User: The target is a SirA family protein from Wenzhouxiangella marina.

Target sequence: MTNAGSLSDSKPVEPTRRLDTSGKLCPVPVVEARSMLAEMRPGEVLDVIATDPLAELDLAVMCERTGHRLLSAVTRDGVVRVRIEVGVDSRAR

Starting nanobody, numbered sequentially along the chain: QVQLVESGGGLVQPGGSLRLSCAASGFTFSGSTMNWYRQVPGQGLEWVTSILLSGRTYYADSVKGRFTVSRDNPKSTVSLQMNSLKPEDTGVYYCMALDFSGPITAHWGQGTQVTVSS

Co-folded model of the target and the binder:
Amino acid sequence: MTNAGSLSDSKPVEPTRRLDTSGKLCPVPVVEARSMLAEMRPGEVLDVIATDPLAELDLAVMCERTGHRLLSAVTRDGVVRVRIEVGVDSRAR
Amino acid sequence: QVQLVESGGGLVQPGGSLRLSCAASGFTFSGSTMNWYRQVPGQGLEWVTSILLSGRTYYADSVKGRFTVSRDNPKSTVSLQMNSLKPEDTGVYYCMALDFSGPITAHWGQGTQVTVSS
Repeated sequence: MTNAGSLSDSKPVEPTRRLDTSGKLCPVPVVEARSMLAEMRPGEVLDVIATDPLAELDLAVMCERTGHRLLSAVTRDGVVRVRIEVGVDSRAR
Repeated sequence: QVQLVESGGGLVQPGGSLRLSCAASGFTFSGSTMNWYRQVPGQGLEWVTSILLSGRTYYADSVKGRFTVSRDNPKSTVSLQMNSLKPEDTGVYYCMALDFSGPITAHWGQGTQVTVSS
């Protein structure tokens, strides 16, 4: 199929993997996310779903310390979705 | 041994103030996010406030403008100044450290009772 449209189609980054931590409290979401990211390759994206009010904060701190990149965090009806890209120097330090 | 010891709880009238303190030992305090939670009678555990490694602070909507969290890394203490207290602030207040300096580890205190009553 040829792309004959007049507008560029800008799409959100599609996650490579999904981690659902709904109903789990700190530190579980950030511990599970760190473990999963360590097994992923640079440039891959993890979609973390959480209901813990600290999840976004914990994930942001973890990303800063591990070199992963927090792409977005969106909260709706008490559920936060955080997207994290694996960094090129992504080993836990 | 890891320890977090809360103090400063008590009985106070509505509109009053209390200052909670949490003394920490046995882990890397400066590499930890410090948190306050509360257990309100008949409800689940509620996050109240956090202070990050950087010193940046975050508050639950129900306490913004009334509560102030602070930390003293050299003394390994975190404090919670609670002003304009309301009966709905009644509960057991817990200090919690999320330690990022190695494997991510949560450390909990035993709690201190805060009662806001006429």

Advisor: None of these binders has been made or tested, so all structures and binding effects are predictions.

User: The first trial is Ser101Leu in the binder's CDR3, where serine only grazes target Arg65. What happens?

Advisor: Predicted binding is greatly reduced. Leucine still only grazes Arg65, and neighbouring binder Phe100 loses its backbone hydrogen bond to that arginine. The larger side chain may disturb the loop while adding no packing.

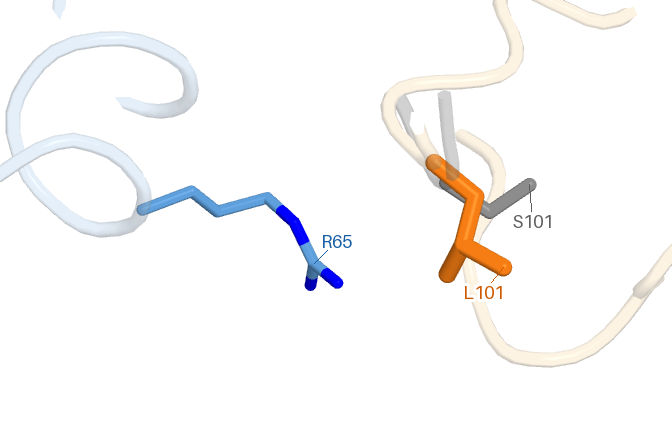
Ser101Leu beside target Arg65, with the old side chain gray, the new one orange and target residues blue. Throughout, dashed lines are the polar contacts of just the one model drawn; a bond that most other predictions lack is treated as absent in the text.

User: What about Ala106Pro in CDR3? The alanine rests against target Pro27.

Advisor: This is expected to be a weaker binder. Proline keeps that contact, and binder Ile104 gains target Met62, but binder Leu52 loses target Val61. Proline's rigid backbone may shift how the nanobody sits.

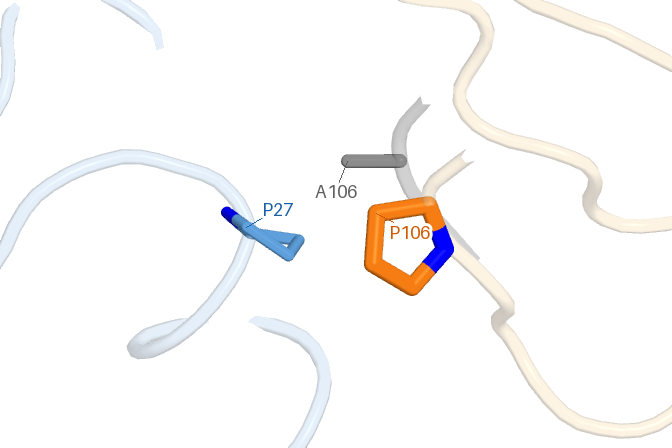
Ala106Pro with target Pro27.

User: Leu98 in CDR3 packs against target Pro27 and Asp58. How does Leu98His do?

Advisor: It is predicted to weaken binding sharply, and the complex has no reliable arrangement. A flat, polar ring probably cannot replace leucine's nonpolar packing.

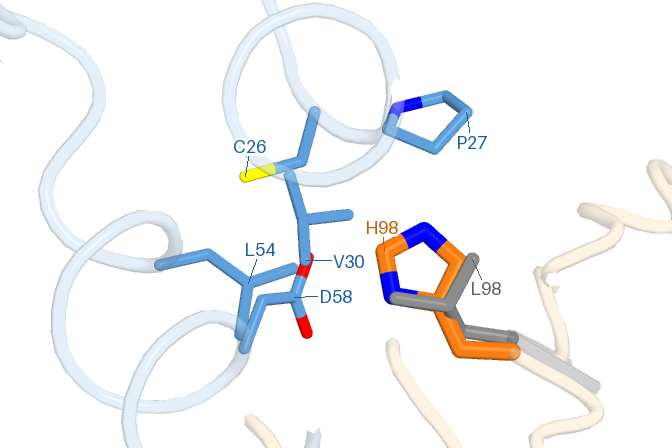
Leu98His with target Cys26, Pro27, Val30, Leu54 and Asp58.

User: Ser50 in CDR2 brushes target Leu54 and Leu57. What does Ser50Trp do?

Advisor: Expect a much weaker binder. Tryptophan does pack against both leucines, and binder Thr33 gains target Val61, so the contacts don't explain the result. The ring may be too bulky to fit without strain.

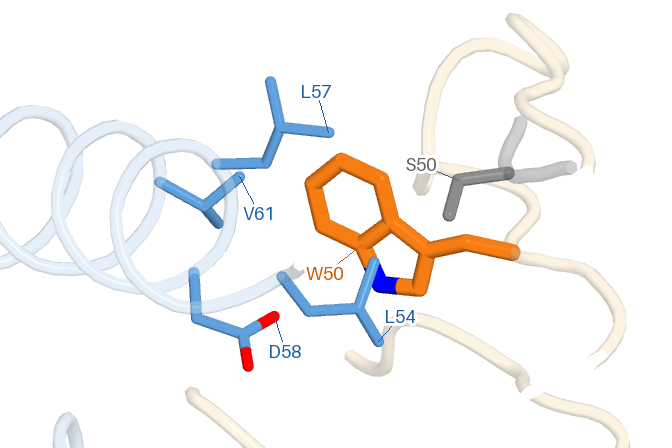
Ser50Trp with target Leu54, Leu57, Asp58 and Val61.

User: And Leu53Met in CDR2, where leucine lies against target Arg65?

Advisor: Predicted binding is improved, and this becomes the best design so far. Methionine keeps Arg65 and also reaches target Val61. Binder Thr33 gains Val61 too, while binder Phe100 loses target Asp58. The longer, flexible side chain probably covers this stretch of helix better.

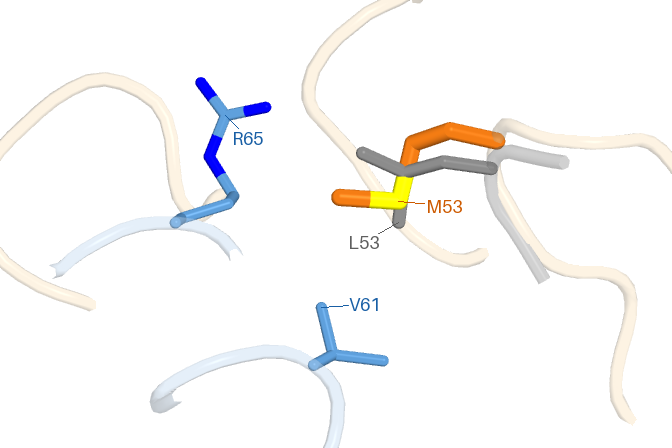
Leu53Met with target Val61 and Arg65.

User: With Met53 kept, the next trial is Asn35Ile in CDR1. The asparagine makes only slight contact with target Leu54.

Advisor: The swap is predicted to weaken binding greatly, leaving the binder's placement uncertain. A branched, wholly nonpolar side chain may fit poorly with target Asp58 nearby.

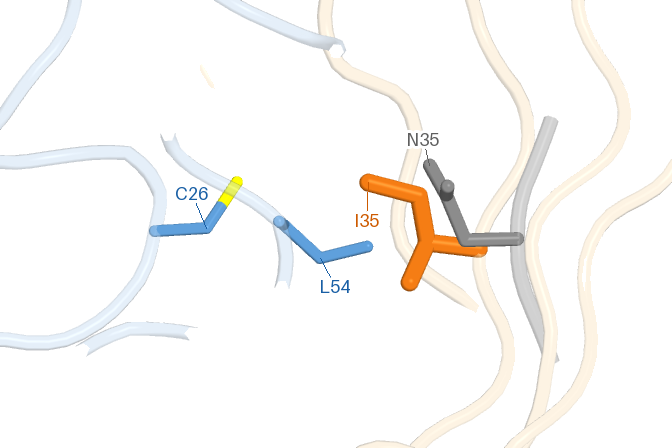
Asn35Ile with target Cys26 and Leu54.

User: Gly31 in CDR1 has no consistent contact with the target. What about Gly31Pro?

Advisor: Predicted binding is strongly reduced. Proline's backbone forms a hydrogen bond to target Arg65, but binder Met53 loses both Arg65 and target Val61, and binder Thr33 loses Val61. Stiffening the loop may pull these residues out of position.

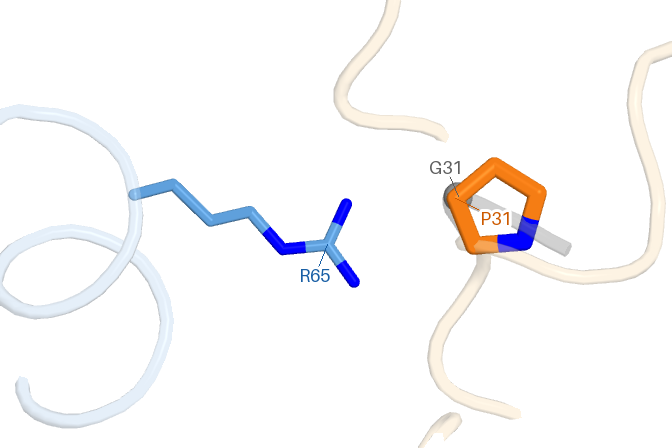
Gly31Pro with target Arg65.

User: Thr33, also in CDR1, sits against target Val61. How does Thr33Phe fare?

Advisor: It is expected to be a far weaker binder, with no dependable docking position. There is probably too little room for an aromatic ring against the helix.

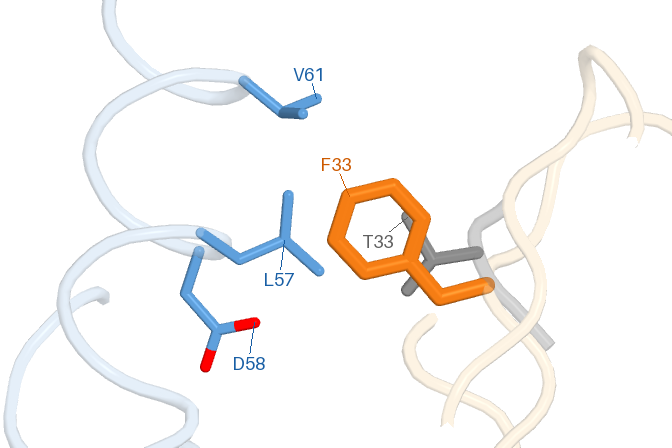
Thr33Phe with target Leu57, Asp58 and Val61.

User: Ile104 in CDR3 contacts target Val30, Val31, Arg34 and Met62. What follows from Ile104Ala?

Advisor: Predicted binding is heavily reduced, and no trustworthy complex emerges. Alanine's single methyl group probably leaves this largely nonpolar patch unfilled.

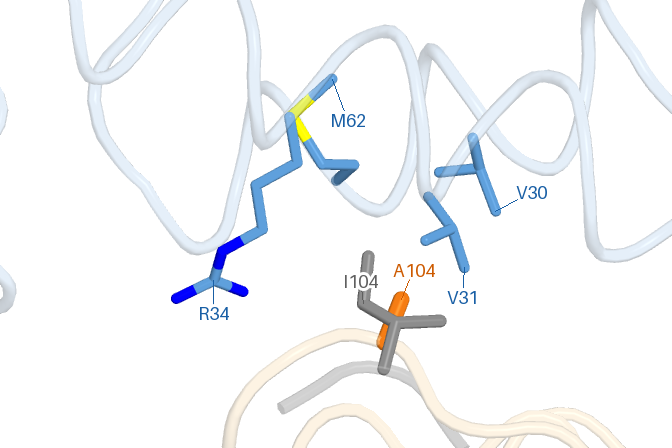
Ile104Ala with target Val30, Val31, Arg34 and Met62.

User: Back at binder Leu98, against target Pro27 and Asp58, what does Leu98Ala do?

Advisor: This is predicted to weaken binding substantially. Alanine only skims target Cys26 and Asp58. Elsewhere, binder Asn35 packs against target Leu54, binder Leu45 meets target Leu25, and binder Tyr37 hydrogen bonds to target Asp52, but binder Thr33 and Met53 both lose target Val61. Together with histidine, this suggests the position needs both leucine's size and its nonpolar character.

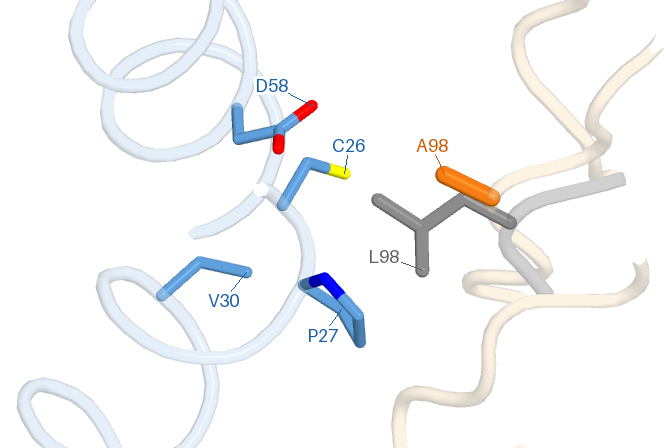
Leu98Ala with target Cys26, Pro27, Val30 and Asp58.

User: Phe100 in CDR3 packs against target Val61, Met62 and Arg65, with a backbone hydrogen bond to Arg65. What about Phe100Val?

Advisor: A much weaker binder is expected, and its orientation on the target is unresolved. Valine is nonpolar but probably too short to span the surface that the ring covers.

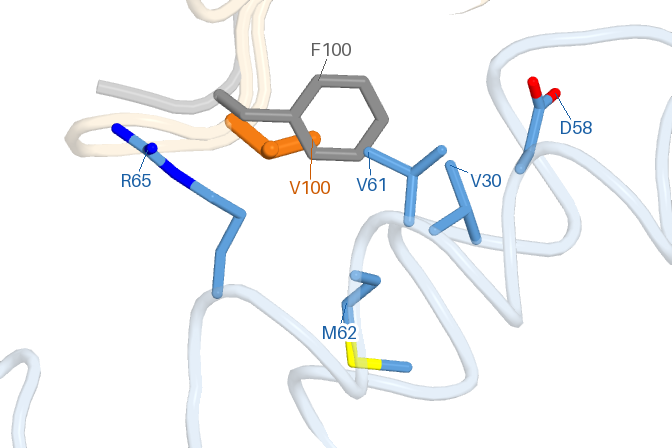
Phe100Val with target Val30, Asp58, Val61, Met62 and Arg65.

User: How about Ile104Ser, replacing the binder isoleucine that touches target Val30, Val31, Arg34 and Met62?

Advisor: Predicted binding is greatly reduced, again without a reliable complex. Serine is small like alanine and polar besides, so both swaps point to a need for nonpolar bulk.

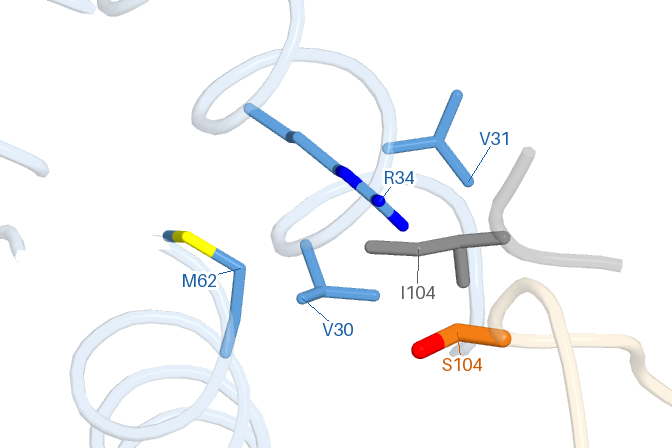
Ile104Ser with target Val30, Val31, Arg34 and Met62.

User: What does Ser50Val do, where the binder's serine lightly touches target Leu54 and Leu57?

Advisor: It is predicted to strengthen binding, and Val50 joins Met53 in the best design so far. Valine packs against Leu54. Binder Phe100 regains target Asp58, while binder Leu52 loses Leu57. Given the tryptophan result, this space seems to suit a compact nonpolar side chain.

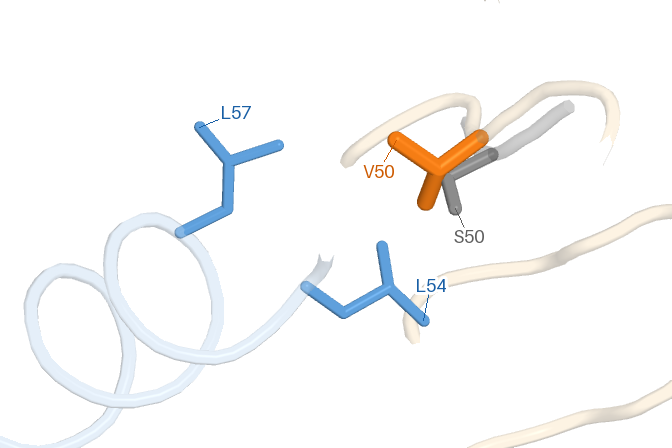
Ser50Val with target Leu54 and Leu57.

User: On that design, what about Asn35Lys? The binder's asparagine still just grazes target Leu54.

Advisor: This is expected to be a stronger binder, so Lys35 is carried forward. Lysine packs against Leu54 and forms a salt bridge with target Asp58. Binder Val50 and Leu52 gain target Leu57, though binder Met53, Leu98 and Phe100 lose target Val61, Pro27 and Asp58, respectively. Lysine probably suits the site because its carbon chain can lie along the leucine while its charged tip pairs with the aspartate, which isoleucine cannot do.

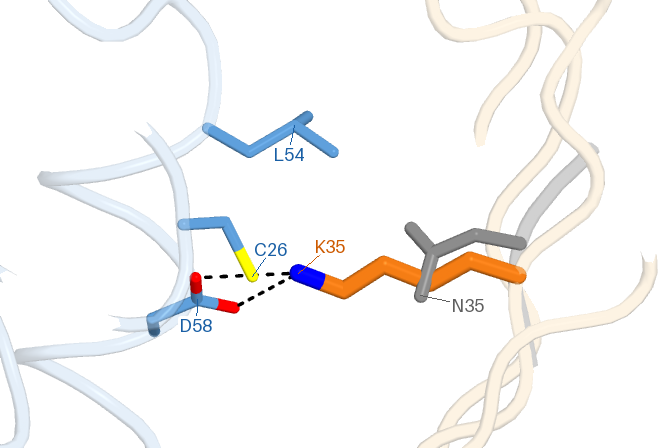
Asn35Lys with target Cys26, Leu54 and Asp58.

User: Binder Phe100 now rests on target Val61, Met62 and Arg65. How does Phe100Trp compare?

Advisor: Predicted binding is essentially unchanged, so phenylalanine stays. Tryptophan keeps those contacts and adds target Val30 and Asp58, while binder Leu98 gains target Cys26. Phenylalanine apparently already covers the surface that matters.

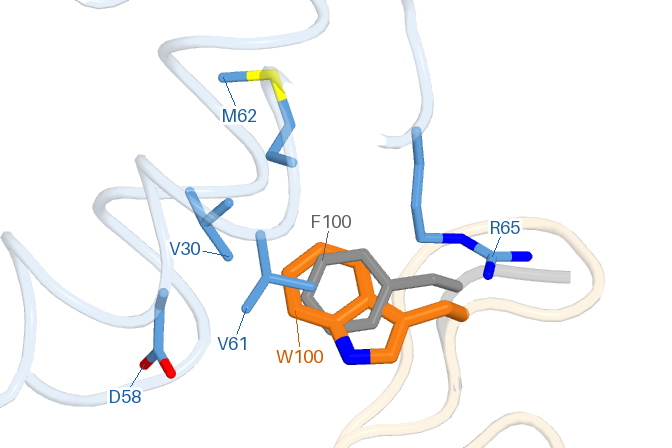
Phe100Trp with target Val30, Asp58, Val61, Met62 and Arg65.

User: And Phe100Arg, replacing that same ring against target Val61, Met62 and Arg65?

Advisor: The swap is predicted to weaken binding. Arginine forms a salt bridge with target Asp58 and a hydrogen bond to its backbone. It packs against Val61 and Arg65, and its own backbone hydrogen bonds to Arg65, while binder Leu98 regains target Pro27. However, it loses Met62. The polar gains probably cannot make up for an aromatic ring's packing, especially with binder Lys35 already paired with Asp58.

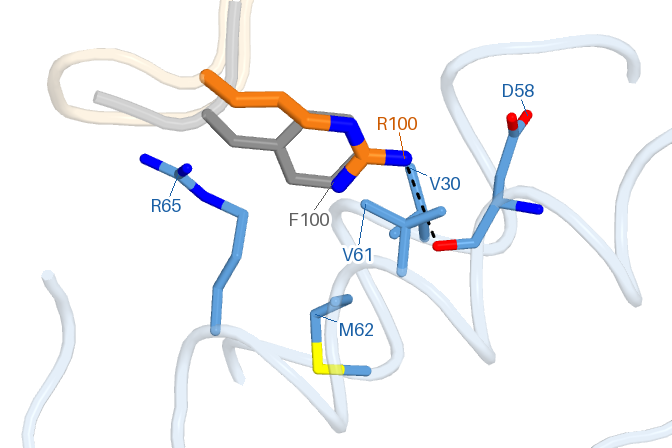
Phe100Arg with target Val30, Asp58, Val61, Met62 and Arg65.

User: Which design is best overall?

Advisor: The one combining Asn35Lys, Ser50Val and Leu53Met. Its predicted binding is greatly improved over the start, and its modelled interface is confident.

Final sequence: QVQLVESGGGLVQPGGSLRLSCAASGFTFSGSTMKWYRQVPGQGLEWVTVILMSGRTYYADSVKGRFTVSRDNPKSTVSLQMNSLKPEDTGVYYCMALDFSGPITAHWGQGTQVTVSS

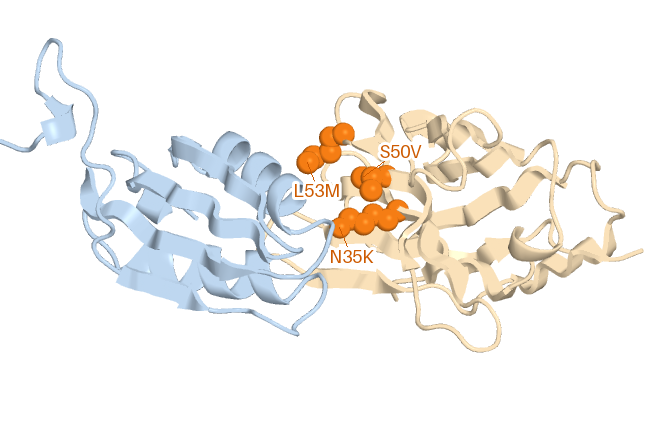
The whole final complex, with the target pale blue, the binder pale orange and side chains that differ from the start as orange spheres.

User: What does this target want from a binder?

Advisor: The predictions favor well-fitted nonpolar packing plus one well-placed positive charge. In CDR3, they favor an aromatic ring at 100 against target Val61, Met62 and Arg65, isoleucine at 104 against target Val30, Val31 and Arg34, and leucine at 98 beside target Asp58. Binder Ala106 rests on target Pro27, and binder Gly102 makes a backbone hydrogen bond to Arg34.

Around target Leu54 and Leu57, they favor a compact valine at binder position 50 and a lysine at 35 that reaches Asp58. Binder Trp47 covers target Pro53 and Leu54, and binder Leu52 and Tyr58 pack against Leu57, though these three were never varied. Methionine is favored over leucine at 53, beside target Arg65.

In the binder, the predictions argue against small side chains at 98, 100 and 104, histidine at 98, arginine at 100, large rings at 33 and 50, isoleucine at 35, leucine at 101, and proline at 31 or 106. Extra contacts alone do not ensure stronger predicted binding: each side chain also has to suit the size and polarity of its site.